Reshaping an antibody against a Neisseriales monooxygenase

An arginine projects from a helix of antibiotic biosynthesis monooxygenase from Neisseriales, beside a strand bearing hydrophobic side chains. This is the site for an antibody Fv design. Every structure and binding effect described here is a computational prediction, not a measurement.

Target sequence: MAVTARPDHSVRYACSGPWPQSAQGIVMSVFIFATLQCKPECTAAVCVAMRDMQQASRQEAGCQQYQVLQPADQSDVLHVFEAYQDMAAVEAHRVAAHYLAYREWVADKLAAPVEVKLLQPLD

Starting design: VH: QVQLLESGGKLVKPGGSLRLSCAASGFNFSLTLMIWIRQAPGKGLEWISYINVLGDSPIYADSLMGRFTISRDNAKNSLYLQMNSLRTEDTAVYYCARGPDWEDVPPVSPYAPYHWGQGTLVTVSS VL: DIVMTQSPLSLPVTPGEPASISCRSSQSLEHSNGVNLLEWYLQKPGQSPQLLIYLAKKRLSGVPDRFSGSGSGTDFTLKISRVEAEDAGVYYCMQSGEPPHTFGGGTKVEIK

The two are predicted to dock like this:
Amino acid sequence: MAVTARPDHSVRYACSGPWPQSAQGIVMSVFIFATLQCKPECTAAVCVAMRDMQQASRQEAGCQQYQVLQPADQSDVLHVFEAYQDMAAVEAHRVAAHYLAYREWVADKLAAPVEVKLLQPLD
Amino acid sequence: QVQLLESGGKLVKPGGSLRLSCAASGFNFSLTLMIWIRQAPGKGLEWISYINVLGDSPIYADSLMGRFTISRDNAKNSLYLQMNSLRTEDTAVYYCARGPDWEDVPPVSPYAPYHWGQGTLVTVSS
Amino acid sequence: DIVMTQSPLSLPVTPGEPASISCRSSQSLEHSNGVNLLEWYLQKPGQSPQLLIYLAKKRLSGVPDRFSGSGSGTDFTLKISRVEAEDAGVYYCMQSGEPPHTFGGGTKVEIK
Repeated sequence: MAVTARPDHSVRYACSGPWPQSAQGIVMSVFIFATLQCKPECTAAVCVAMRDMQQASRQEAGCQQYQVLQPADQSDVLHVFEAYQDMAAVEAHRVAAHYLAYREWVADKLAAPVEVKLLQPLD
Repeated sequence: QVQLLESGGKLVKPGGSLRLSCAASGFNFSLTLMIWIRQAPGKGLEWISYINVLGDSPIYADSLMGRFTISRDNAKNSLYLQMNSLRTEDTAVYYCARGPDWEDVPPVSPYAPYHWGQGTLVTVSS
Repeated sequence: DIVMTQSPLSLPVTPGEPASISCRSSQSLEHSNGVNLLEWYLQKPGQSPQLLIYLAKKRLSGVPDRFSGSGSGTDFTLKISRVEAEDAGVYYCMQSGEPPHTFGGGTKVEIK
């Protein structure tokens, strides 16, 4: 895809060539797997809120994936798989309006603290 | 219970070097942004640096002029500050602080010092 | 760098009376999403600083409701509706919006 949204004119559209590792440092995509345990009386509301979070998070420039999942056999648990281009994108997510609003709203609706794993690809 | 324990502060001559340590417990250190702040005797707070959970791309206050390096060892739950070319104006209590991790409620800014250690005194004097 | 300016530098207060502390930033702390990335801390004598207010106006759990934060953009205020002896100390604002992050110069609240 040709990129004309860049603010300068140094790169045309080398969307197919690999970027040098040294020019970009060792920055790699950041993967996150989160698990939410909902209070049973709150599960339906948290599911609705997480669908909204999924939609809004996918609009963030640095968010590569955001998928909310539920175990087939455990309705009060939600999982979130997330991918971001770098840690700066993760930190931007944590100050986004939809994230801040959700975190304030959800504060009394979970049965346990959110479990978060920071992941990297095997390759 | 969150604990942050700074160590390594001592008297050092100008031009010398010193490495500060901060031992962390009671929270998920590997998922938490870490921060150094200092306070010269009788003066206000000065933000020094933070380091993200991966330890990449740390950020420093301009006033340090490249003399300090922040680092972390997630396996040891430890934060470090390497201070080089020390000057008398670096005399201060150095505080280790953590930002909120992703599990903390309420949603405090990820960059805001949330819990602070008790500090370690660095004195730079001839 | 964002400069944070606090006033007054010193604030003697009679117990039971209100107190108001101002913090100004050299550029807006309002994020594009409408929140303001400003924190308030209290450093009691002989202690490490502690967080009181986050996102300009949200009170951290356990902070008494006599503390309130307000303001937006470049002008922020911390108010204490009725000062108590335990409120003595130095109050700092901090911007968490743009590195390098910066503190105000502090406001020393003294109980008369």

Antibody residues carry H: for the heavy chain or L: for the light, and are numbered sequentially along each. Target residues, such as that arginine, R94, have no prefix.

The first variant changes N to S at position H:52, P to S at H:107 and K to Y at L:58. The asparagine touches M87, the proline rests on L100, R103 and E104, and the lysine pairs with E104. This variant is thought to leave the binder far less able to bind. No reliable pose emerges, so lost packing and charge pairing are only possible causes.

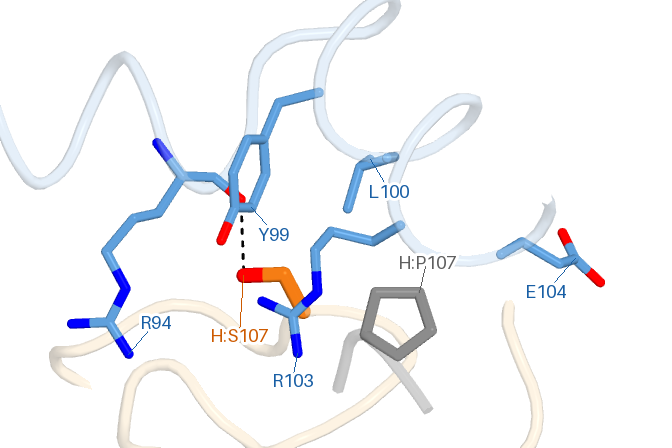
P to S at H:107 near L100, R103 and E104, with the old side chain gray, the new orange and the target blue. Dashes in these pictures mark polar contacts in a single prediction; a bond that most other predictions lack is treated as absent in the text.

Next come W to M at H:102, Y to N at H:111 and N to A at L:33. The tryptophan contacts I32, V90, R94 and V116, while the others hydrogen-bond to E91 and the V95 backbone, respectively. Predicted affinity turns out higher, and all three carry forward. Methionine reaches I32, V116 and L118 and bonds to R94 through its backbone, while H:E103 gains a bond to the V116 backbone. This hold on the strand may outweigh the contacts lost at H:111 and L:33.

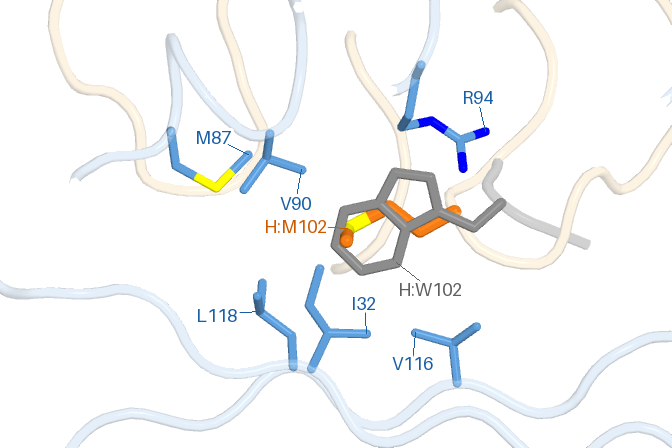
W to M at H:102 among I32, R94, V116 and L118.

Another variant makes L to I at both H:31 and H:33, and Y to L at H:50. The first grazes V116 and L118, the others E91. The computed outcome is a loss of binding. H:31 slips off L118 and H:50 off E91, small changes that hardly explain the result.

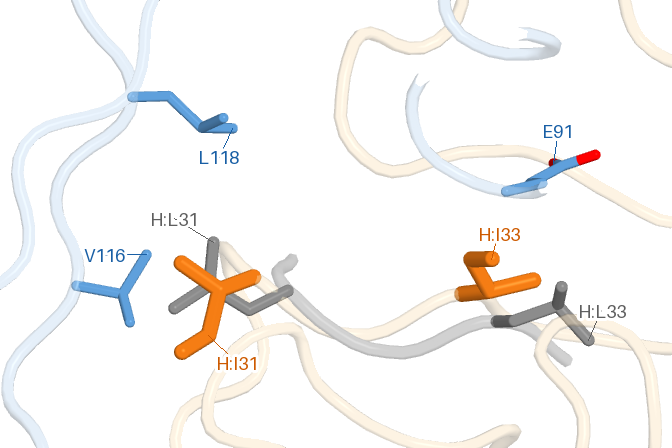
L to I at H:31 and H:33, near E91, V116 and L118.

P to L at H:106 accompanies V to A at L:35 and L to F at L:37. Only the valine has a steady partner, L100. Modeling suggests that the binder roughly retains its affinity, and the substitutions are not kept. Phenylalanine covers V95 and L100, perhaps offsetting alanine's shorter reach, and the H:106 backbone bonds to R103.

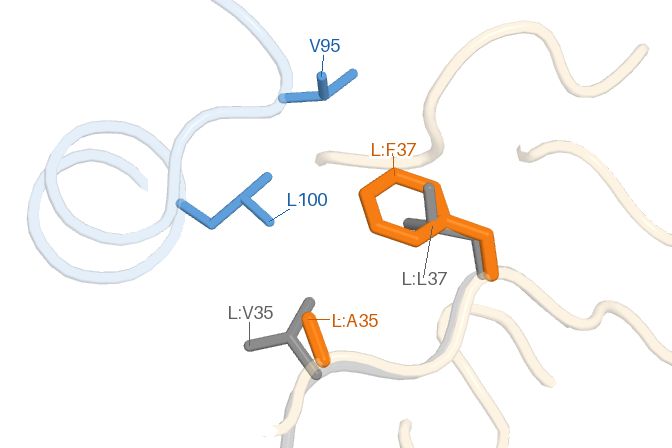
V to A at L:35 and L to F at L:37 by V95 and L100, with the old binder overlaid on the new pose.

Now consider M to F at H:102, E to T at H:103 and H to Y at L:31. Methionine contacts I32, V116 and L118, glutamate lies along V114 to V116, and histidine brushes V95. The variant is expected to bind less well. Tyrosine meets A92 and V95, and phenylalanine trades L118 for V90 and R94. Threonine only skims the strand and lacks the V116 bond, a plausible cost.

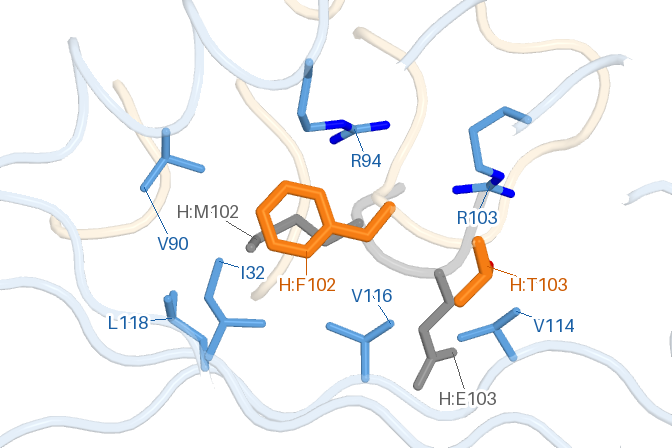
M to F at H:102 and E to T at H:103, near R94, V114 and V116.

D to L at H:104 comes with V to S at H:108. The aspartate bonds to Y99 and forms a salt bridge with R103; the valine has no stable contact. Predicted affinity turns out much lower. Leucine settles on Y99 and V114, the pose shifts, and bonds to R94 and V116 disappear. Removing the charge may unseat the loop.

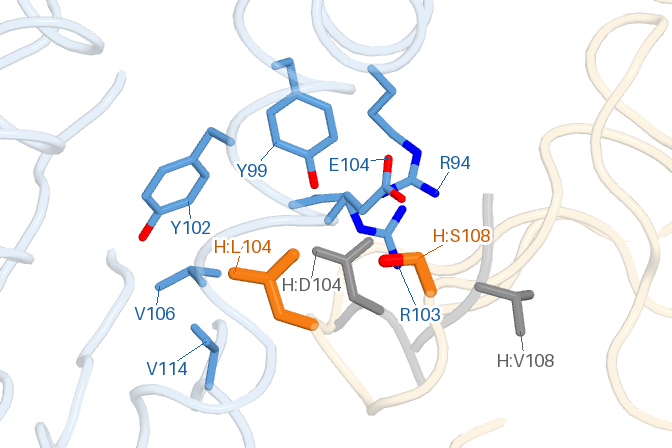
D to L at H:104 and V to S at H:108, near Y99, R103 and V114.

L to F at H:31 joins L to S at L:55. The former leucine grazes V116 and L118, while the latter touches nothing consistently. The computed outcome is a large loss of binding. Without a dependable pose, contacts cannot say why.

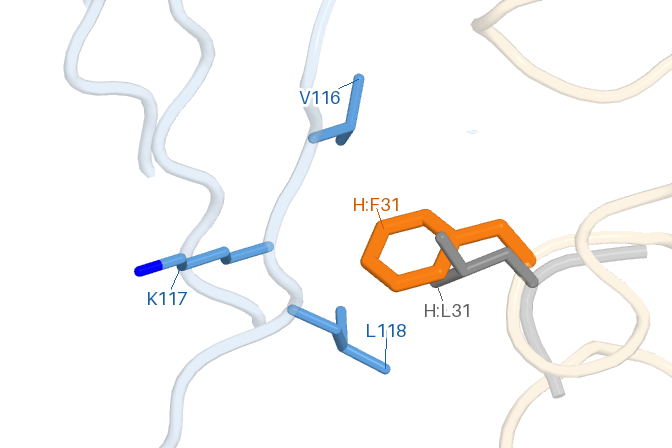
L to F at H:31 beside V116, K117 and L118.

E to V at H:103 and P to Y at H:110 replace the glutamate bonded to V116 and a proline against V95. Modeling suggests that the binder loses affinity. Tyrosine lies against E91 and R94. Valine still touches V114 and V116, but the hydrogen bond goes, hinting that packing alone is insufficient there.

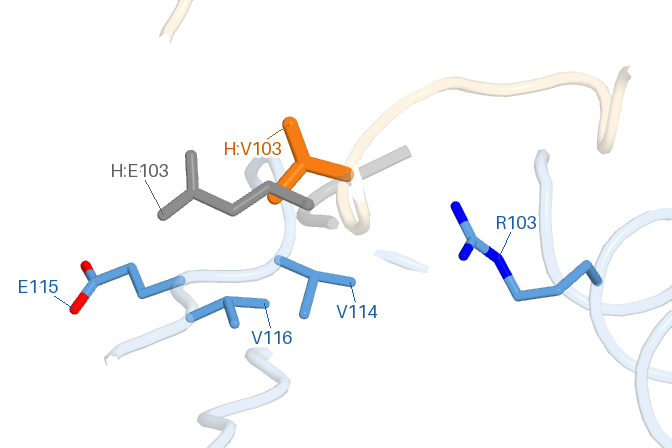
E to V at H:103 along V114, E115 and V116.

D to N at H:56 and V to P at H:105 alter an aspartate that brushes M87 and a valine with no steady partner. The variant is expected to bind better and becomes the best design so far. Asparagine still only brushes M87, while proline rests on R103 and bonds to it through the backbone. Its ring may stiffen the loop in a suitable shape.

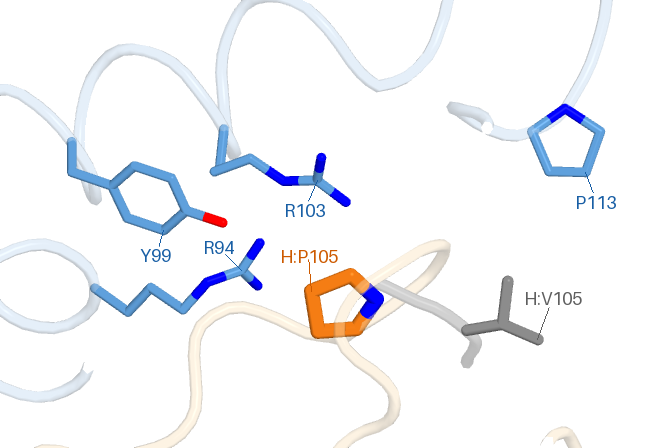
V to P at H:105 near Y99, R103 and P113.

Next are N to W at H:52, S to Y at L:32 and A to Q at L:33. Asparagine contacts M87, and the small light-chain residues skim the stretch from V95 to A97. Predicted affinity turns out far lower. No trustworthy pose results; with all three side chains larger, crowding is one guess.

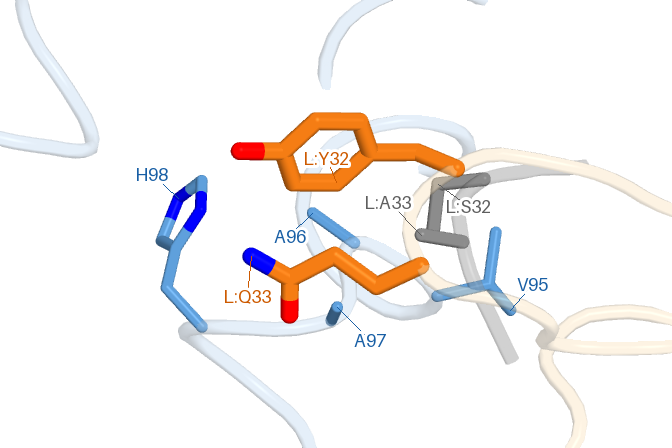
S to Y at L:32 and A to Q at L:33 near V95 to H98, with the variant overlaid on the earlier pose.

L to N at H:33, V to P at H:53 and H to F at L:31 come together. Leucine grazes E91, valine contacts M87 and L118, and histidine meets A92 and V95. The computed outcome is a large gain in binding, and all three are kept. Asparagine hydrogen-bonds to E91, the other two keep their partners, and backbone bonds to R94 move from H:102 to H:100 and H:101. An amide plausibly suits acidic E91 better than leucine does, though no substitution earns sole credit.

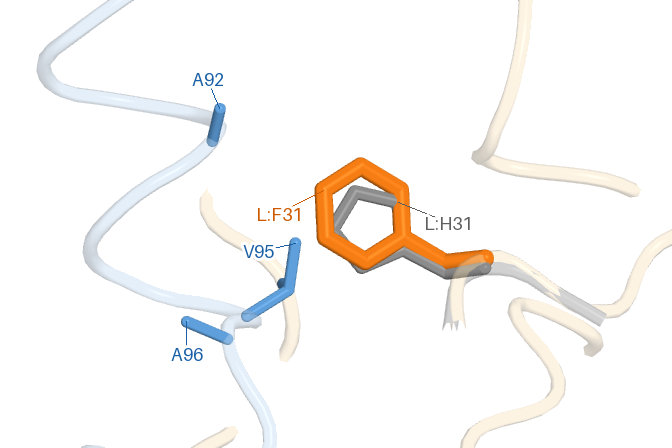
H to F at L:31 beside A92, V95 and A96.

Another variant makes L to Y at H:54, D to Q at H:101 and M to F at H:102. Leucine covers V30, M87 and L118, the aspartate's backbone bonds to R94, and methionine touches V116 and L118. Modeling suggests that the binder loses much affinity. Both rings add contacts, but the pose shifts and H:E103 loses its V116 bond, perhaps displaced by their bulk.

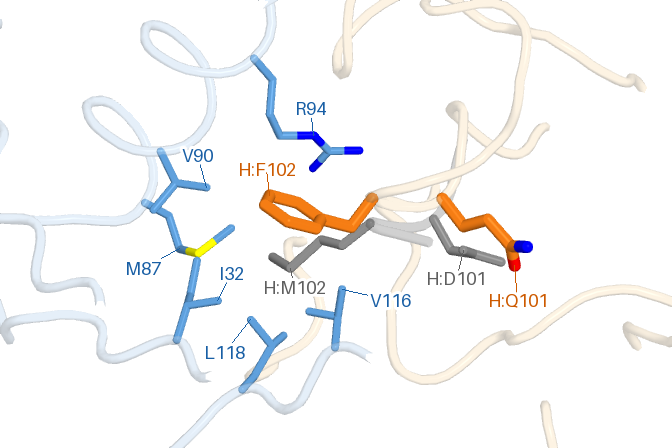
M to F at H:102 and D to Q at H:101, near V90, R94 and V116.

M to D at H:102 and E to Y at H:103 replace neighbors that contact the target between V114 and L118. The variant is thought to leave the binder less able to bind. Aspartate turns to a salt bridge with R94, and tyrosine touches V114 and V116 without the hydrogen bond. The new charge pair apparently cannot repay the loosened hold on the strand.

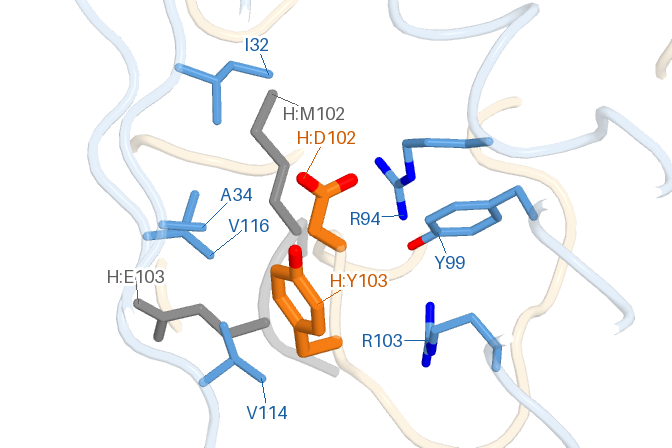
M to D at H:102 and E to Y at H:103, near R94, V114 and V116.

Now take D to W at H:101, E to Q at H:103 and S to F at H:109. The originals respectively bond to R94, bond to V116 and brush V95. Predicted affinity turns out much lower. Tryptophan keeps the backbone bond, phenylalanine finds no partner, and glutamine bonds to the V114 backbone instead. H:P100 and H:P105 lose their arginine bonds, suggesting a disturbed loop.

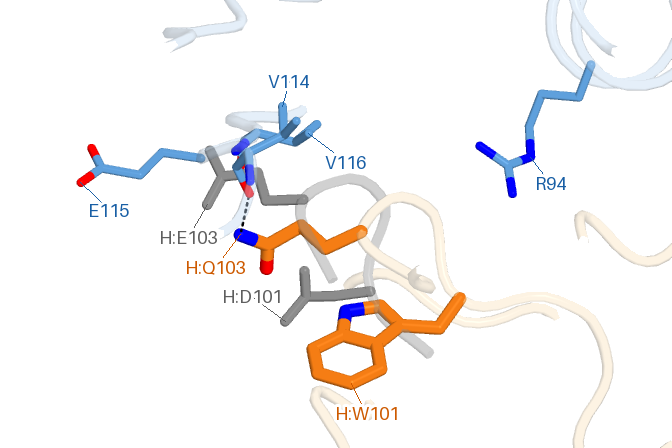
E to Q at H:103 and D to W at H:101, near R94, V114 and V116.

N to S at H:52, D to E at H:101 and N to Y at H:111 change residues that now contact M87, R94 and E91, respectively. The computed outcome is a large loss of binding. All three keep their partners, and although H:P105 loses its R103 bond, the size of the drop is unexplained.

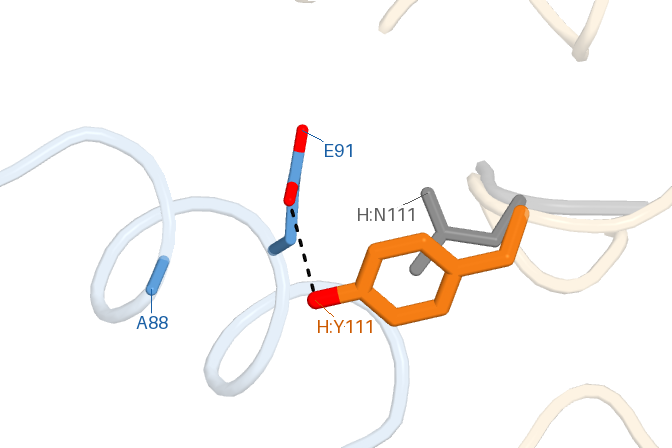
N to Y at H:111 beside A88 and E91.

S to T at H:57, which has no steady contact, accompanies M to D at H:102, which rests on V116 and L118. Modeling suggests that the binder loses affinity sharply. Threonine stays clear, aspartate pairs with R94, and H:L54 leaves V30 and M87. Lost hydrophobic packing is the likely cost.

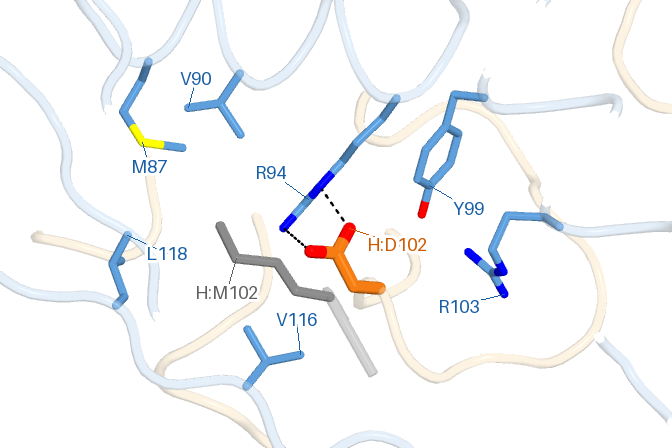
M to D at H:102 among R94, V116 and L118.

L to I at H:54 joins E to W at H:103 and D to N at H:104. Leucine covers V30, M87 and L118, while the acidic residues bond to V116 and R103, respectively. The variant is expected to bind less well. Tryptophan reaches I32 and asparagine adds a bond to V114, but the V30 contact and V116 bond vanish, which may matter more.

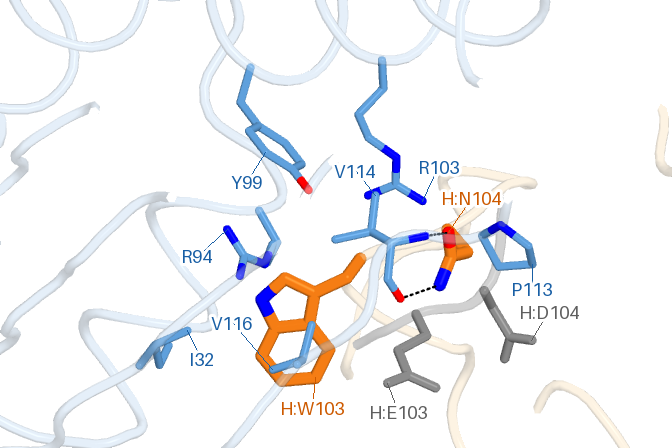
E to W at H:103 and D to N at H:104, near I32, R103, V114 and V116.

The overall best design combines H:N33, H:P53, H:N56, H:M102, H:P105, H:N111, L:F31 and L:A33. It is predicted to bind far better than the start, with a confidently modeled interface.

Final design: VH: QVQLLESGGKLVKPGGSLRLSCAASGFNFSLTNMIWIRQAPGKGLEWISYINPLGNSPIYADSLMGRFTISRDNAKNSLYLQMNSLRTEDTAVYYCARGPDMEDPPPVSPNAPYHWGQGTLVTVSS VL: DIVMTQSPLSLPVTPGEPASISCRSSQSLEFSAGVNLLEWYLQKPGQSPQLLIYLAKKRLSGVPDRFSGSGSGTDFTLKISRVEAEDAGVYYCMQSGEPPHTFGGGTKVEIK

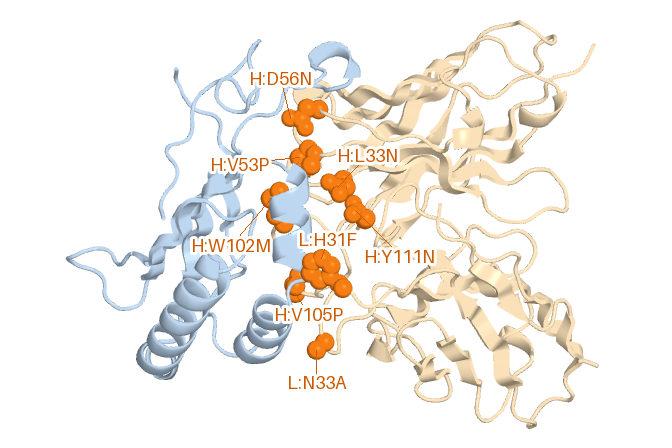
The final complex, with the target pale blue, the binder pale orange and side chains that differ from the start as orange spheres.

Against this target, the predictions favor moderately sized hydrophobic residues over V30, M87, V116 and L118, supplied by H:P53, H:L54 and H:M102. They favor glutamate at H:103, bonded to the V116 backbone, within a loop whose own backbone meets R94 at H:100 and H:101, and R103 at H:104 and H:105. In the best model, polar H:N33, H:Y50 and H:N111 surround E91, nonpolar light-chain residues cover V95 and L100, and L:K58 pairs with E104.

The predictions disfavor replacing H:E103 or H:N52, placing an aromatic or acidic residue at H:102, and putting leucine at H:104, although each was tried only alongside other substitutions. Above all, they favor preserving the strand packing and backbone hydrogen bonds over adding contacts at their expense.